Walking through a nanobody against a DUF736 domain protein, one mutant at a time

The target is a DUF736 domain-containing protein from Sphingopyxis, and the stretch used here may be only one domain of it: MIIGTLTGSASHGFSGMIETVAYQAHITLESLPDFGGEDDPDWRILVGNPANEAEIGAGWNRTLAGHPYIEIMIDDPGLPAPLYAHLTQRLPDKRKYSIRWIRGDDGE
The binder is a nanobody, numbered straight along the chain rather than by an antibody scheme, and it starts as: QVQLQESGGGLVQAGGSLRLSCAASGSTSSILKMGWYRQAPGKEREFVAGILLLGIAYYADSVKGRFTISRDNDTVYLQMNSLKPEDTAVYYCAAGATRGGDRTDYVIYWGQGTQVTVSS

Structure prediction before any mutation:
């Protein structure tokens, strides 16, 4: 299920809308400094706020069958459980990424 | 400008446990991650564990399953279980933070270090 669209790149970060019936937010993915650990998150996920930004999740660069994607997790008090999704490039626009919601165990 | 204060080091027998603490102060809103590194005599400083503000933890392979990092506001803890003599080192708290207005320009702040000694 596609639940939104982001614009950007791995070198500049991403921003856009996640929109479901119950959850609507403008989110930003920003890169993180490398601490060198296994499973070190590559991205933090933020929502905008006039006073402060709030961190609501993280992302990891992944590869499946030679195809890169970004795994994201959003853990927000407005959600009944952590939301997992995959960000995949939506050609022909190389800067457009679809947010694909992942429910349960997905062997992709 | 971030200051880090470690505590909780000491001497423990192999198989024992210790809990390290690190309190951050100063410009703590610029911190993106906190974590622990260690340095044994004659070796380079190595990563041990890290944690995001949201609480996502990650570890070096050598400590995975034995050490647990956790966070309470600006204080980070390292619970070290099943300690081995190889874990003997000075443990440093670290904070990765943005520098000025450039959100892609990072600096790592370091604590003074706390000695952990694991006797056989």
């Amino acid at each position: 299920m596609i639940i939104g669209t982001l614009t950007g790149s791995a070198s500049h970060g991403f921003s856009g809308m996640i929109e479901t019936v119950a959850y609507q937010a403008h989110i930003t993915l920003e890169s993180l400094p490398d601490f060198g650990g296994e499973d070190d998150p590559d991205w933090r996920i933020l929502v905008g706020n006039p006073a402060n930004e709030a961190e609501i999740g993280a992302g990891w660069n992944r590869t499946l069958a030679g195809h890169p994607y970004i795994e994201i997790m959003i853990d927000d008090p407005g959600l009944p459980a952590p939301l997992y999704a995959h960000l995949t490039q939506r050609l022909p626009d190389k800067r457009k990424y679809s947010i694909r919601w992942i429910r349960g165990d997905d062997g992709e | 400008q971030v200051q880090l204060q470690e505590s909780g080091g000491g001497l423990v027998q192999a198989g024992g446990s210790l809990r390290l603490s690190c309190a951050a102060s100063g410009s703590t809103s610029s911190i993106l991650k906190m974590g622990w590194y260690r340095q044994a005599p004659g070796k380079e400083r190595e990563f041990v564990a890290g944690i995001l503000l949201l609480g996502i933890a990650y570890y070096a392979d050598s400590v995975k399953g034995r050490f647990t990092i956790s966070r309470d506001n600006d204080t980070v803890y390292l619970q070290m279980n099943s300690l081995k003599p190889e874990d003997t080192a000075v443990y440093y708290c670290a904070a990765g933070a943005t520098r000025g207005g450039d959100r892609t320009d990072y600096v790592i702040y370091w604590g003074q270090g706390t000695q952990v000694t694991v006797s056989s």

Everything below about structure or binding comes from computational prediction; nothing has been measured, and whether any of these designs really binds is unknown.

The site on the target combines a loop, L32 to P41, with nearby strands. The loop offers greasy and aromatic surface (L32, P33, F35, P41) next to a run of acids (E38, D39, D40). The strands add E30, S31, R44, E55, G57 and M73, and E53 sits in another loop close by. In the starting model, the binder's CDR1 and CDR2 cover most of the loop, while CDR3 reaches E30, S31 and E53. Each mutant below is compared with the baseline, meaning the best design so far. Try guessing each one before reading on.

Start with Y58S, in CDR2. In the baseline, the binder's Y58 lies against F35, D39, D40 and P41 of the target. Here Y58S is predicted to lower binding, so the baseline stays. S58 keeps only P41. The likely reason is size: serine is too small to cover what the tyrosine ring covered.

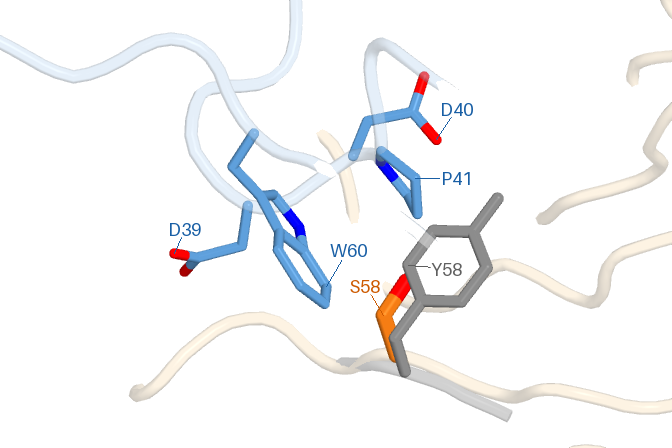
Close-up of Y58S, with the old side chain in gray, the new one in orange and target residues D39, D40, P41 and W60 in blue; the old binder is laid onto the new pose. Dashes in these pictures mark polar contacts in a single prediction; the text counts only contacts that most of the models share.

The next mutant pairs L32D in CDR1 with A95I in CDR3. L32 rests on the target's L32, P33 and R44, while A95 only grazes F35. The mutant with both swaps is predicted to underperform the baseline, which is kept. D32 forms a salt bridge with R44 but loses the greasy contacts, and I95 still only grazes F35. Perhaps the new charge pair doesn't repay the lost hydrophobic contact, though the two swaps can't be separated here.

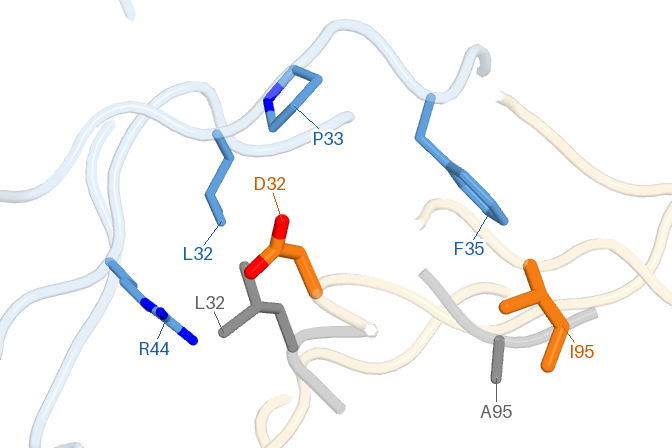
Close-up of L32D and A95I, with target residues L32, P33, F35 and R44.

Now L52H, in CDR2. The binder's L52 packs against L32 and P41 of the target. The verdict on L52H is a large predicted loss of binding, and the baseline stands. The model can't place H52 reliably, so there are no new contacts to read. A plausible inference is that the more polar histidine suits this greasy pocket poorly.

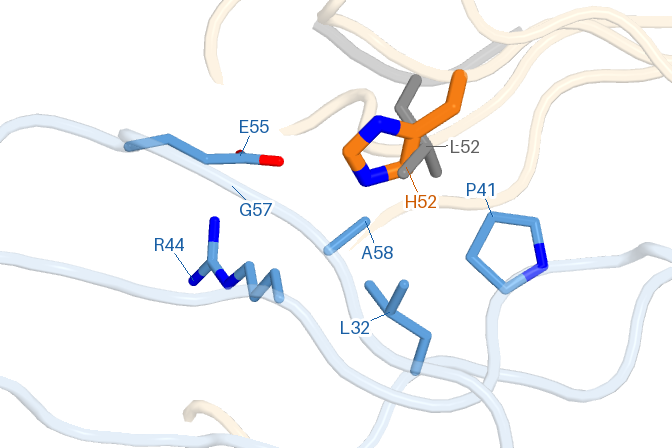
Close-up of L52H, with target residues L32, P41, R44, E55, G57 and A58.

M34R is in CDR1, where M34 makes only slight contact with the target's F35. The swap is predicted to render the binder much less potent, so it isn't carried forward. R34 touches F35 no more than M34 did. Around it, Y37 and F47 shift toward the acids D39 and D40, and L52 loses P41. The likely trouble is a long, charged side chain where a greasy one sat.

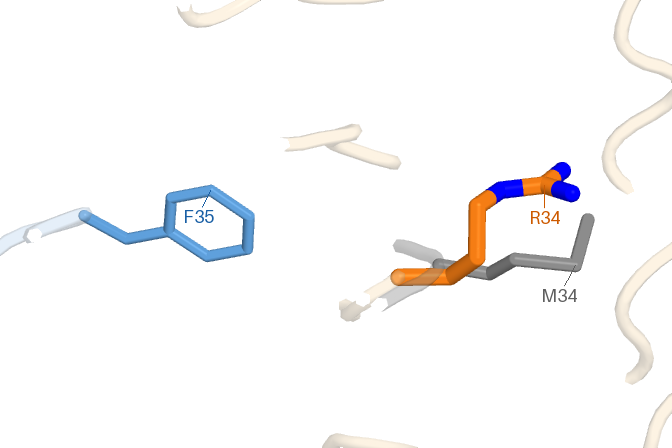
Close-up of M34R, with target residue F35.

Y106W is a CDR3 swap. Y106 hydrogen-bonds to S31 and to S31's backbone, and packs on L32 and P33 of the target. For the Y106W mutant, we'd expect binding to be weaker than the baseline's, and the baseline stays. W106 still packs on S31, L32 and P33, but both hydrogen bonds are gone. Losing the tyrosine hydroxyl is the probable cause, since the aromatic contact survives.

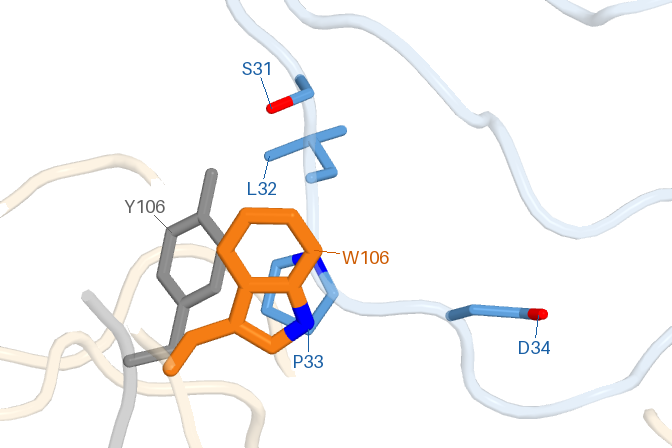
Close-up of Y106W, with target residues S31, L32, P33 and D34.

L32D comes back, this time with M34I beside it in CDR1. As before, L32 covers the target's L32, P33 and R44, and M34 grazes F35. Once both swaps are made, the interaction with the target is predicted to be badly undermined, and the baseline is unchanged. Neither new side chain gets a trustworthy position, so the contacts can't say which swap does the harm. Putting a charge in place of a greasy leucine is a reasonable suspect.

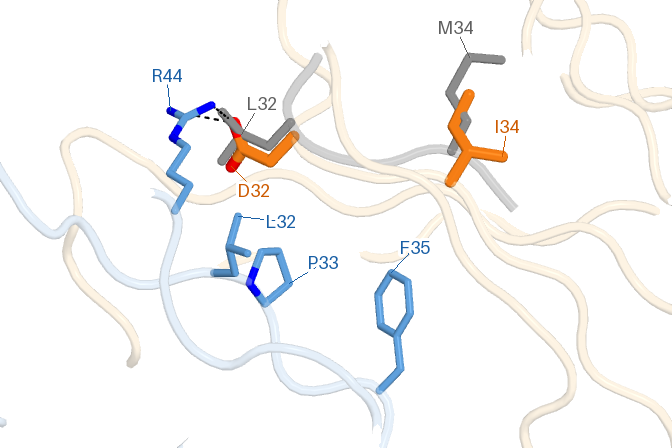
Close-up of L32D and M34I, with target residues L32, P33, F35 and R44.

This mutant changes two glycines to serine: G50S in CDR2 and G96S in CDR3. Both glycines sit near F35 and hardly contact it. Here the pair is predicted to lower binding by a wide margin, so the baseline holds. Neither serine is placed reliably. Both swaps add bulk where there was no side chain, which may crowd the area around F35, but the model doesn't show it directly.

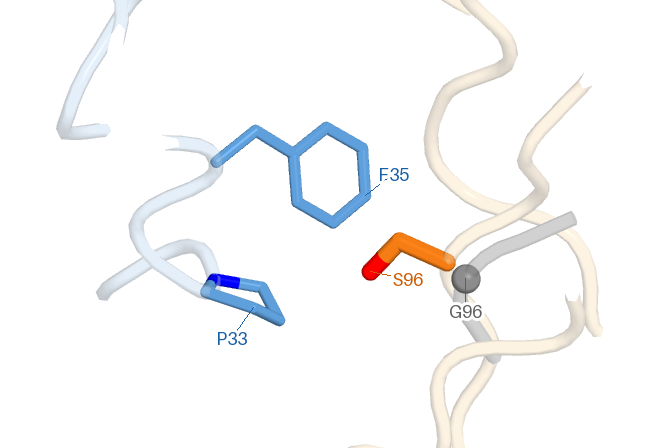
Close-up of G96S, with target residues P33 and F35.

Next, Y59H in CDR2 together with A95V in CDR3. Y59 lies at the edge, just reaching E38, and A95 just reaches F35. The mutant with these two swaps is predicted to underperform the baseline, and it's dropped. H59 now brushes D39 and V95 still brushes F35. Elsewhere, F47 lets go of G37 and L52 lets go of P41, which may be part of the cost. Which swap causes that is unclear.

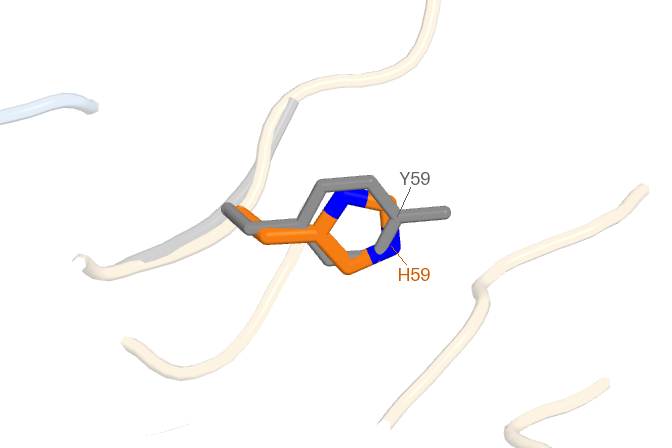
Close-up of Y59H, with the old binder laid onto the new pose and no target residue near enough to be drawn.

Back to position 58 with Y58K. The tyrosine still covers F35, D39, D40 and P41, and a lysine there would bring positive charge toward two acids. The verdict on Y58K is nonetheless a large predicted drop in binding, and the baseline remains. K58 has no reliable position. Taken with Y58S, this suggests that the flat aromatic surface matters here and that a positive charge can't stand in for it.

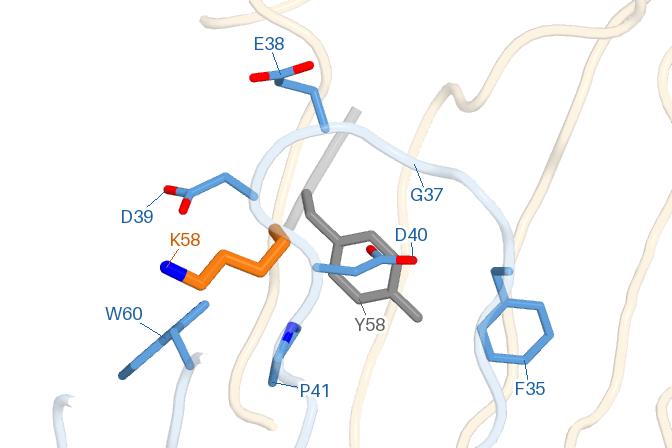
Close-up of Y58K, with target residues F35, G37, E38, D39, D40, P41 and W60.

R103Y is in CDR3. R103 packs on E30 and forms salt bridges with E30 and E53, although it also sits near the like-charged R44. The swap is predicted to render the binder much less potent, so the baseline keeps its arginine. Y103 still packs on E30, but both salt bridges are gone. Losing the positive charge between two acids is the simplest explanation.

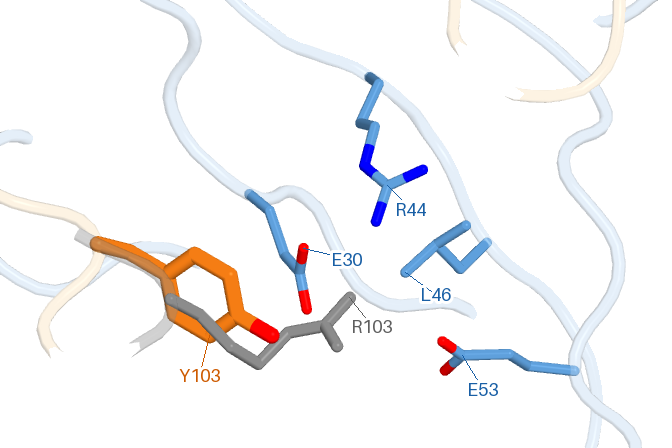
Close-up of R103Y, with target residues E30, R44, L46 and E53.

L54I is a subtle one, in CDR2. L54 packs on E55 and G57, and its backbone hydrogen-bonds to E55. For the L54I mutant, we'd expect binding to be stronger than the baseline's, so I54 is carried forward. I54 keeps the packing on E55 and G57, but the backbone bond is no longer seen, and L32, K33 and L52 each lose a contact. The contact list doesn't explain the gain. All it shows is that another greasy side chain of the same size is well tolerated.

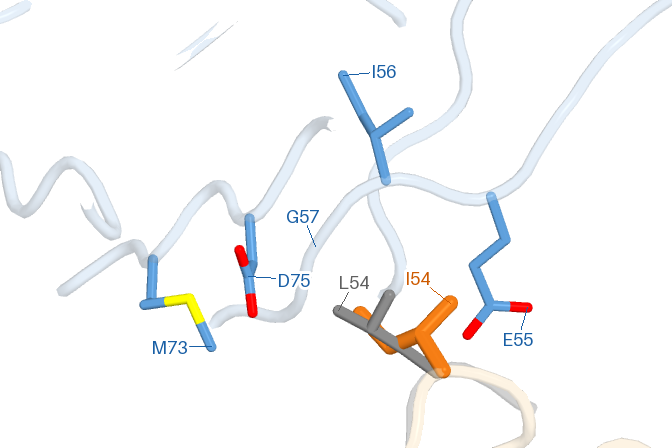
Close-up of L54I, with target residues E55, I56, G57, M73 and D75.

On the new baseline, K33R in CDR1 is paired with R103S in CDR3. K33 packs on L32 and F35, hydrogen-bonds to the backbone of P33 and P41, and forms a salt bridge with D40. R103 has no steady contact in this baseline's model. Once the two swaps are made, the interaction with the target is predicted to be severely undermined, and the baseline stays. R33 reproduces every contact K33 had, and S103 touches nothing steadily, so the contacts don't account for the loss.

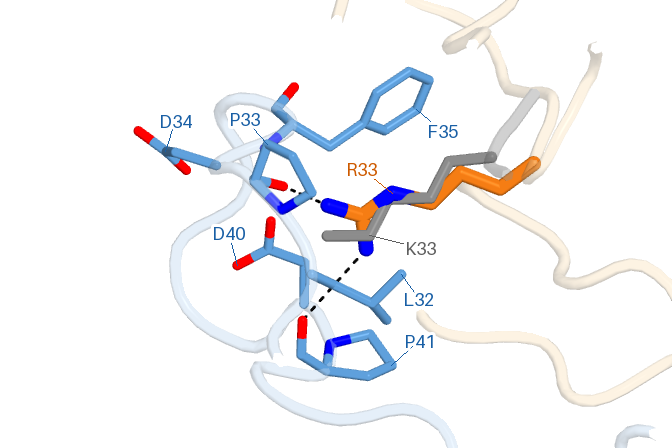
Close-up of K33R, with target residues L32, P33, D34, F35, D40 and P41.

L53N in CDR2 now joins R103Y in CDR3. L53 barely reaches E55, and R103 again has no steady partner. Here the pair is predicted to keep binding about steady, so neither swap is adopted. N53 also barely reaches E55, and Y103 comes close to H12 and S31. R103Y looked costly earlier, when the arginine was modelled with two salt bridges. With none to lose in this baseline, the milder result makes sense, though L53N could be offsetting some harm.

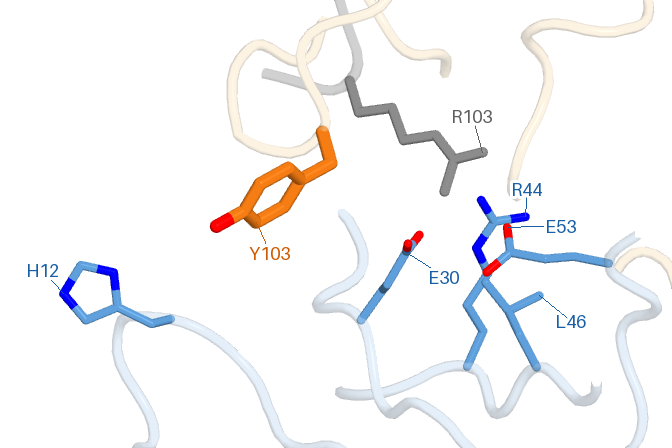
Close-up of R103Y, with target residues H12, E30, R44, L46 and E53.

G35D is in CDR1, where G35 only skims F35. The mutant with G35D is predicted to fall far short of the baseline, which is retained. D35 packs on F35 but sits close to D40, another negative charge. F47 also loses F35 and G36. Repulsion between the two acids is the likely problem.

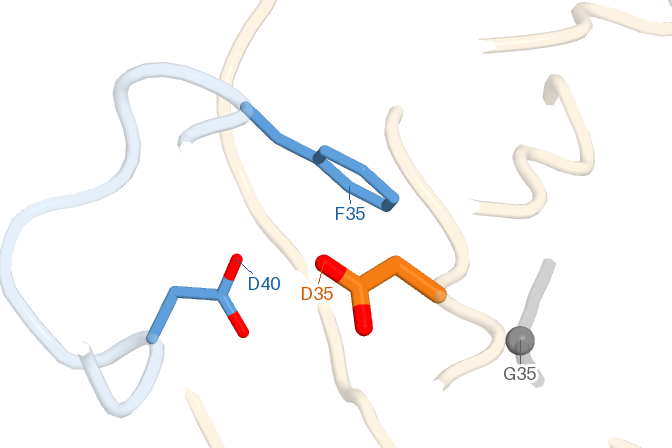
Close-up of G35D, with target residues F35 and D40.

K33R returns, now with R103K. K33 has the same contacts as before, including the salt bridge with D40, and R103 still lacks a steady one. The verdict on this pair is a large predicted reduction in binding, and the baseline is kept. R33 holds L32, F35 and the backbone of P33 and P41, but not the salt bridge. K103 finds no steady contact. The lost salt bridge may contribute, but the earlier K33R mutant kept it and did badly too.

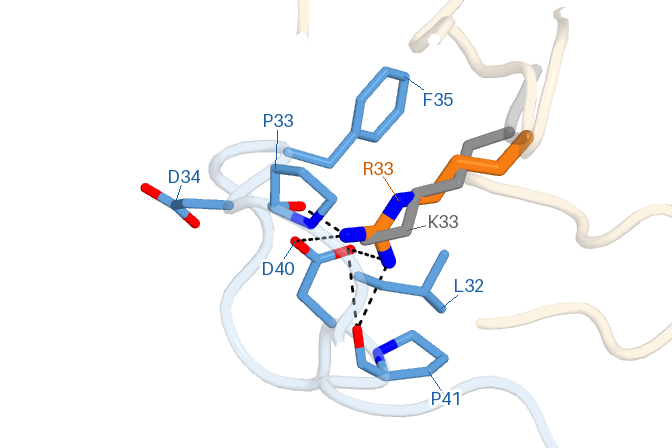
Close-up of K33R, with target residues L32, P33, D34, F35, D40 and P41.

Position 58 again, this time Y58W. In the current baseline, Y58 packs on D39, D40 and P41 and hydrogen-bonds to D40. The swap is predicted to render the binder more potent at binding the target, so W58 joins the baseline. It packs on F35, D39, D40 and P41, and hydrogen-bonds to the backbone of G36. The larger aromatic surface probably covers the loop better, in line with the poor showing of serine and lysine.

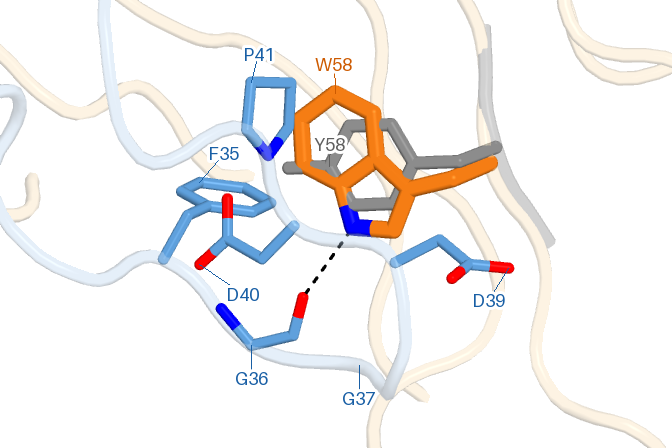
Close-up of Y58W, with target residues F35, G36, G37, D39, D40 and P41.

Here is K33R with no partner. K33 still bonds to the backbone of P33 and P41, pairs with D40, and packs on L32 and F35. For the K33R mutant, we'd expect binding to be far weaker than the baseline's, and K33 stays. R33 keeps F35 and the backbone of P33 only, while R103 regains a salt bridge with E53. Arginine carries the same charge, so its larger, differently shaped head group may simply fit less well.

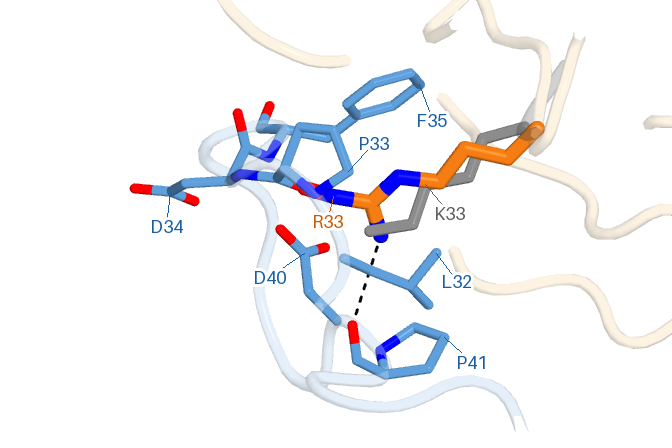
Close-up of K33R, with target residues L32, P33, D34, F35, D40 and P41.

L53N also returns, with Y59N alongside it in CDR2. L53 barely reaches E55, and Y59 has no steady contact. Once both swaps are made, the interaction with the target is predicted to be strengthened, and both are carried forward. N53 and N59 touch the target no more than their predecessors did. The changes are elsewhere: L32 reaches R44, R103 pairs with E53, and Y106 bonds to the backbone of S31. How the swaps bring that about isn't visible, and the credit can't be divided.

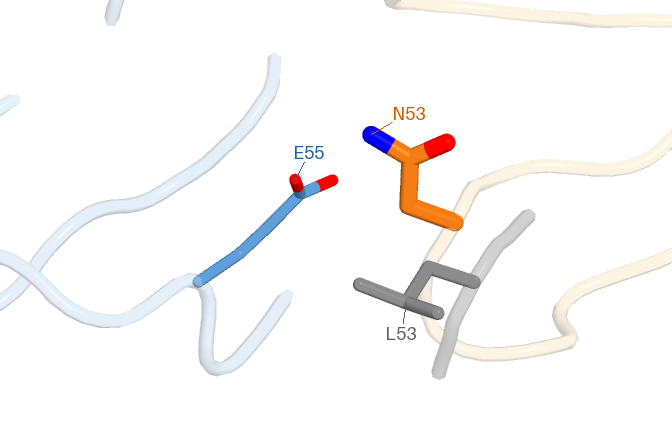
Close-up of L53N, with target residue E55.

That last mutant is the overall best. It carries L53N, L54I, Y58W and Y59N, and is predicted to bind far better than the starting design: QVQLQESGGGLVQAGGSLRLSCAASGSTSSILKMGWYRQAPGKEREFVAGILNIGIAWNADSVKGRFTISRDNDTVYLQMNSLKPEDTAVYYCAAGATRGGDRTDYVIYWGQGTQVTVSS

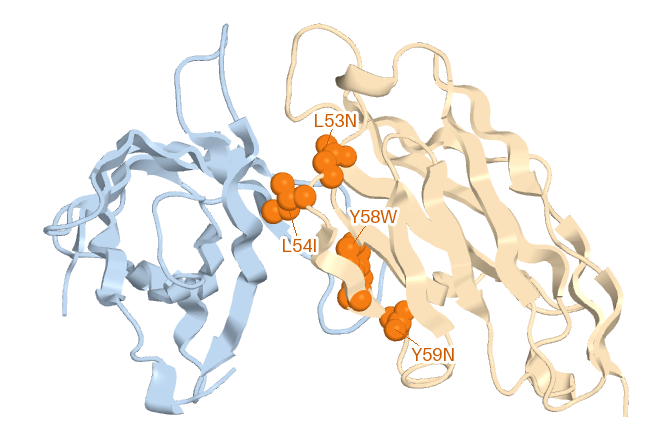
The whole final complex, with the target in pale blue, the binder in pale orange and the side chains that differ from the start as orange spheres.

So what does this target want from a binder? Around the F35 to P41 loop, the predictions favor a large aromatic at position 58: tryptophan beats tyrosine, while serine and lysine both lose. They favor lysine at 33, next to D40 and the backbone of P33 and P41. Arginine does badly there every time, even with its contacts intact, so positive charge alone isn't enough.

For the greasy patch at L32 and P41, keep leucine at 52. Leucine at 32 also looks sensible, though aspartate was only tried there alongside other swaps. At 54, isoleucine is favored over leucine, for reasons the contacts don't show. In CDR3, tyrosine at 106 serves S31 with its hydroxyl and L32 and P33 with its ring. Arginine at 103 suits E30 and E53, but its value seems to depend on whether the model actually forms those salt bridges.

Near F35, avoid a charge at 34 or 35, above all a negative one facing D40. Be wary of adding side chains at G50 and G96, which were only tested together. At the rim, asparagine at 53 and 59 is favored as a pair, with the share of each unknown. Y37 and F47 also contact the loop in the final model, but they were never changed, so their importance remains an open question.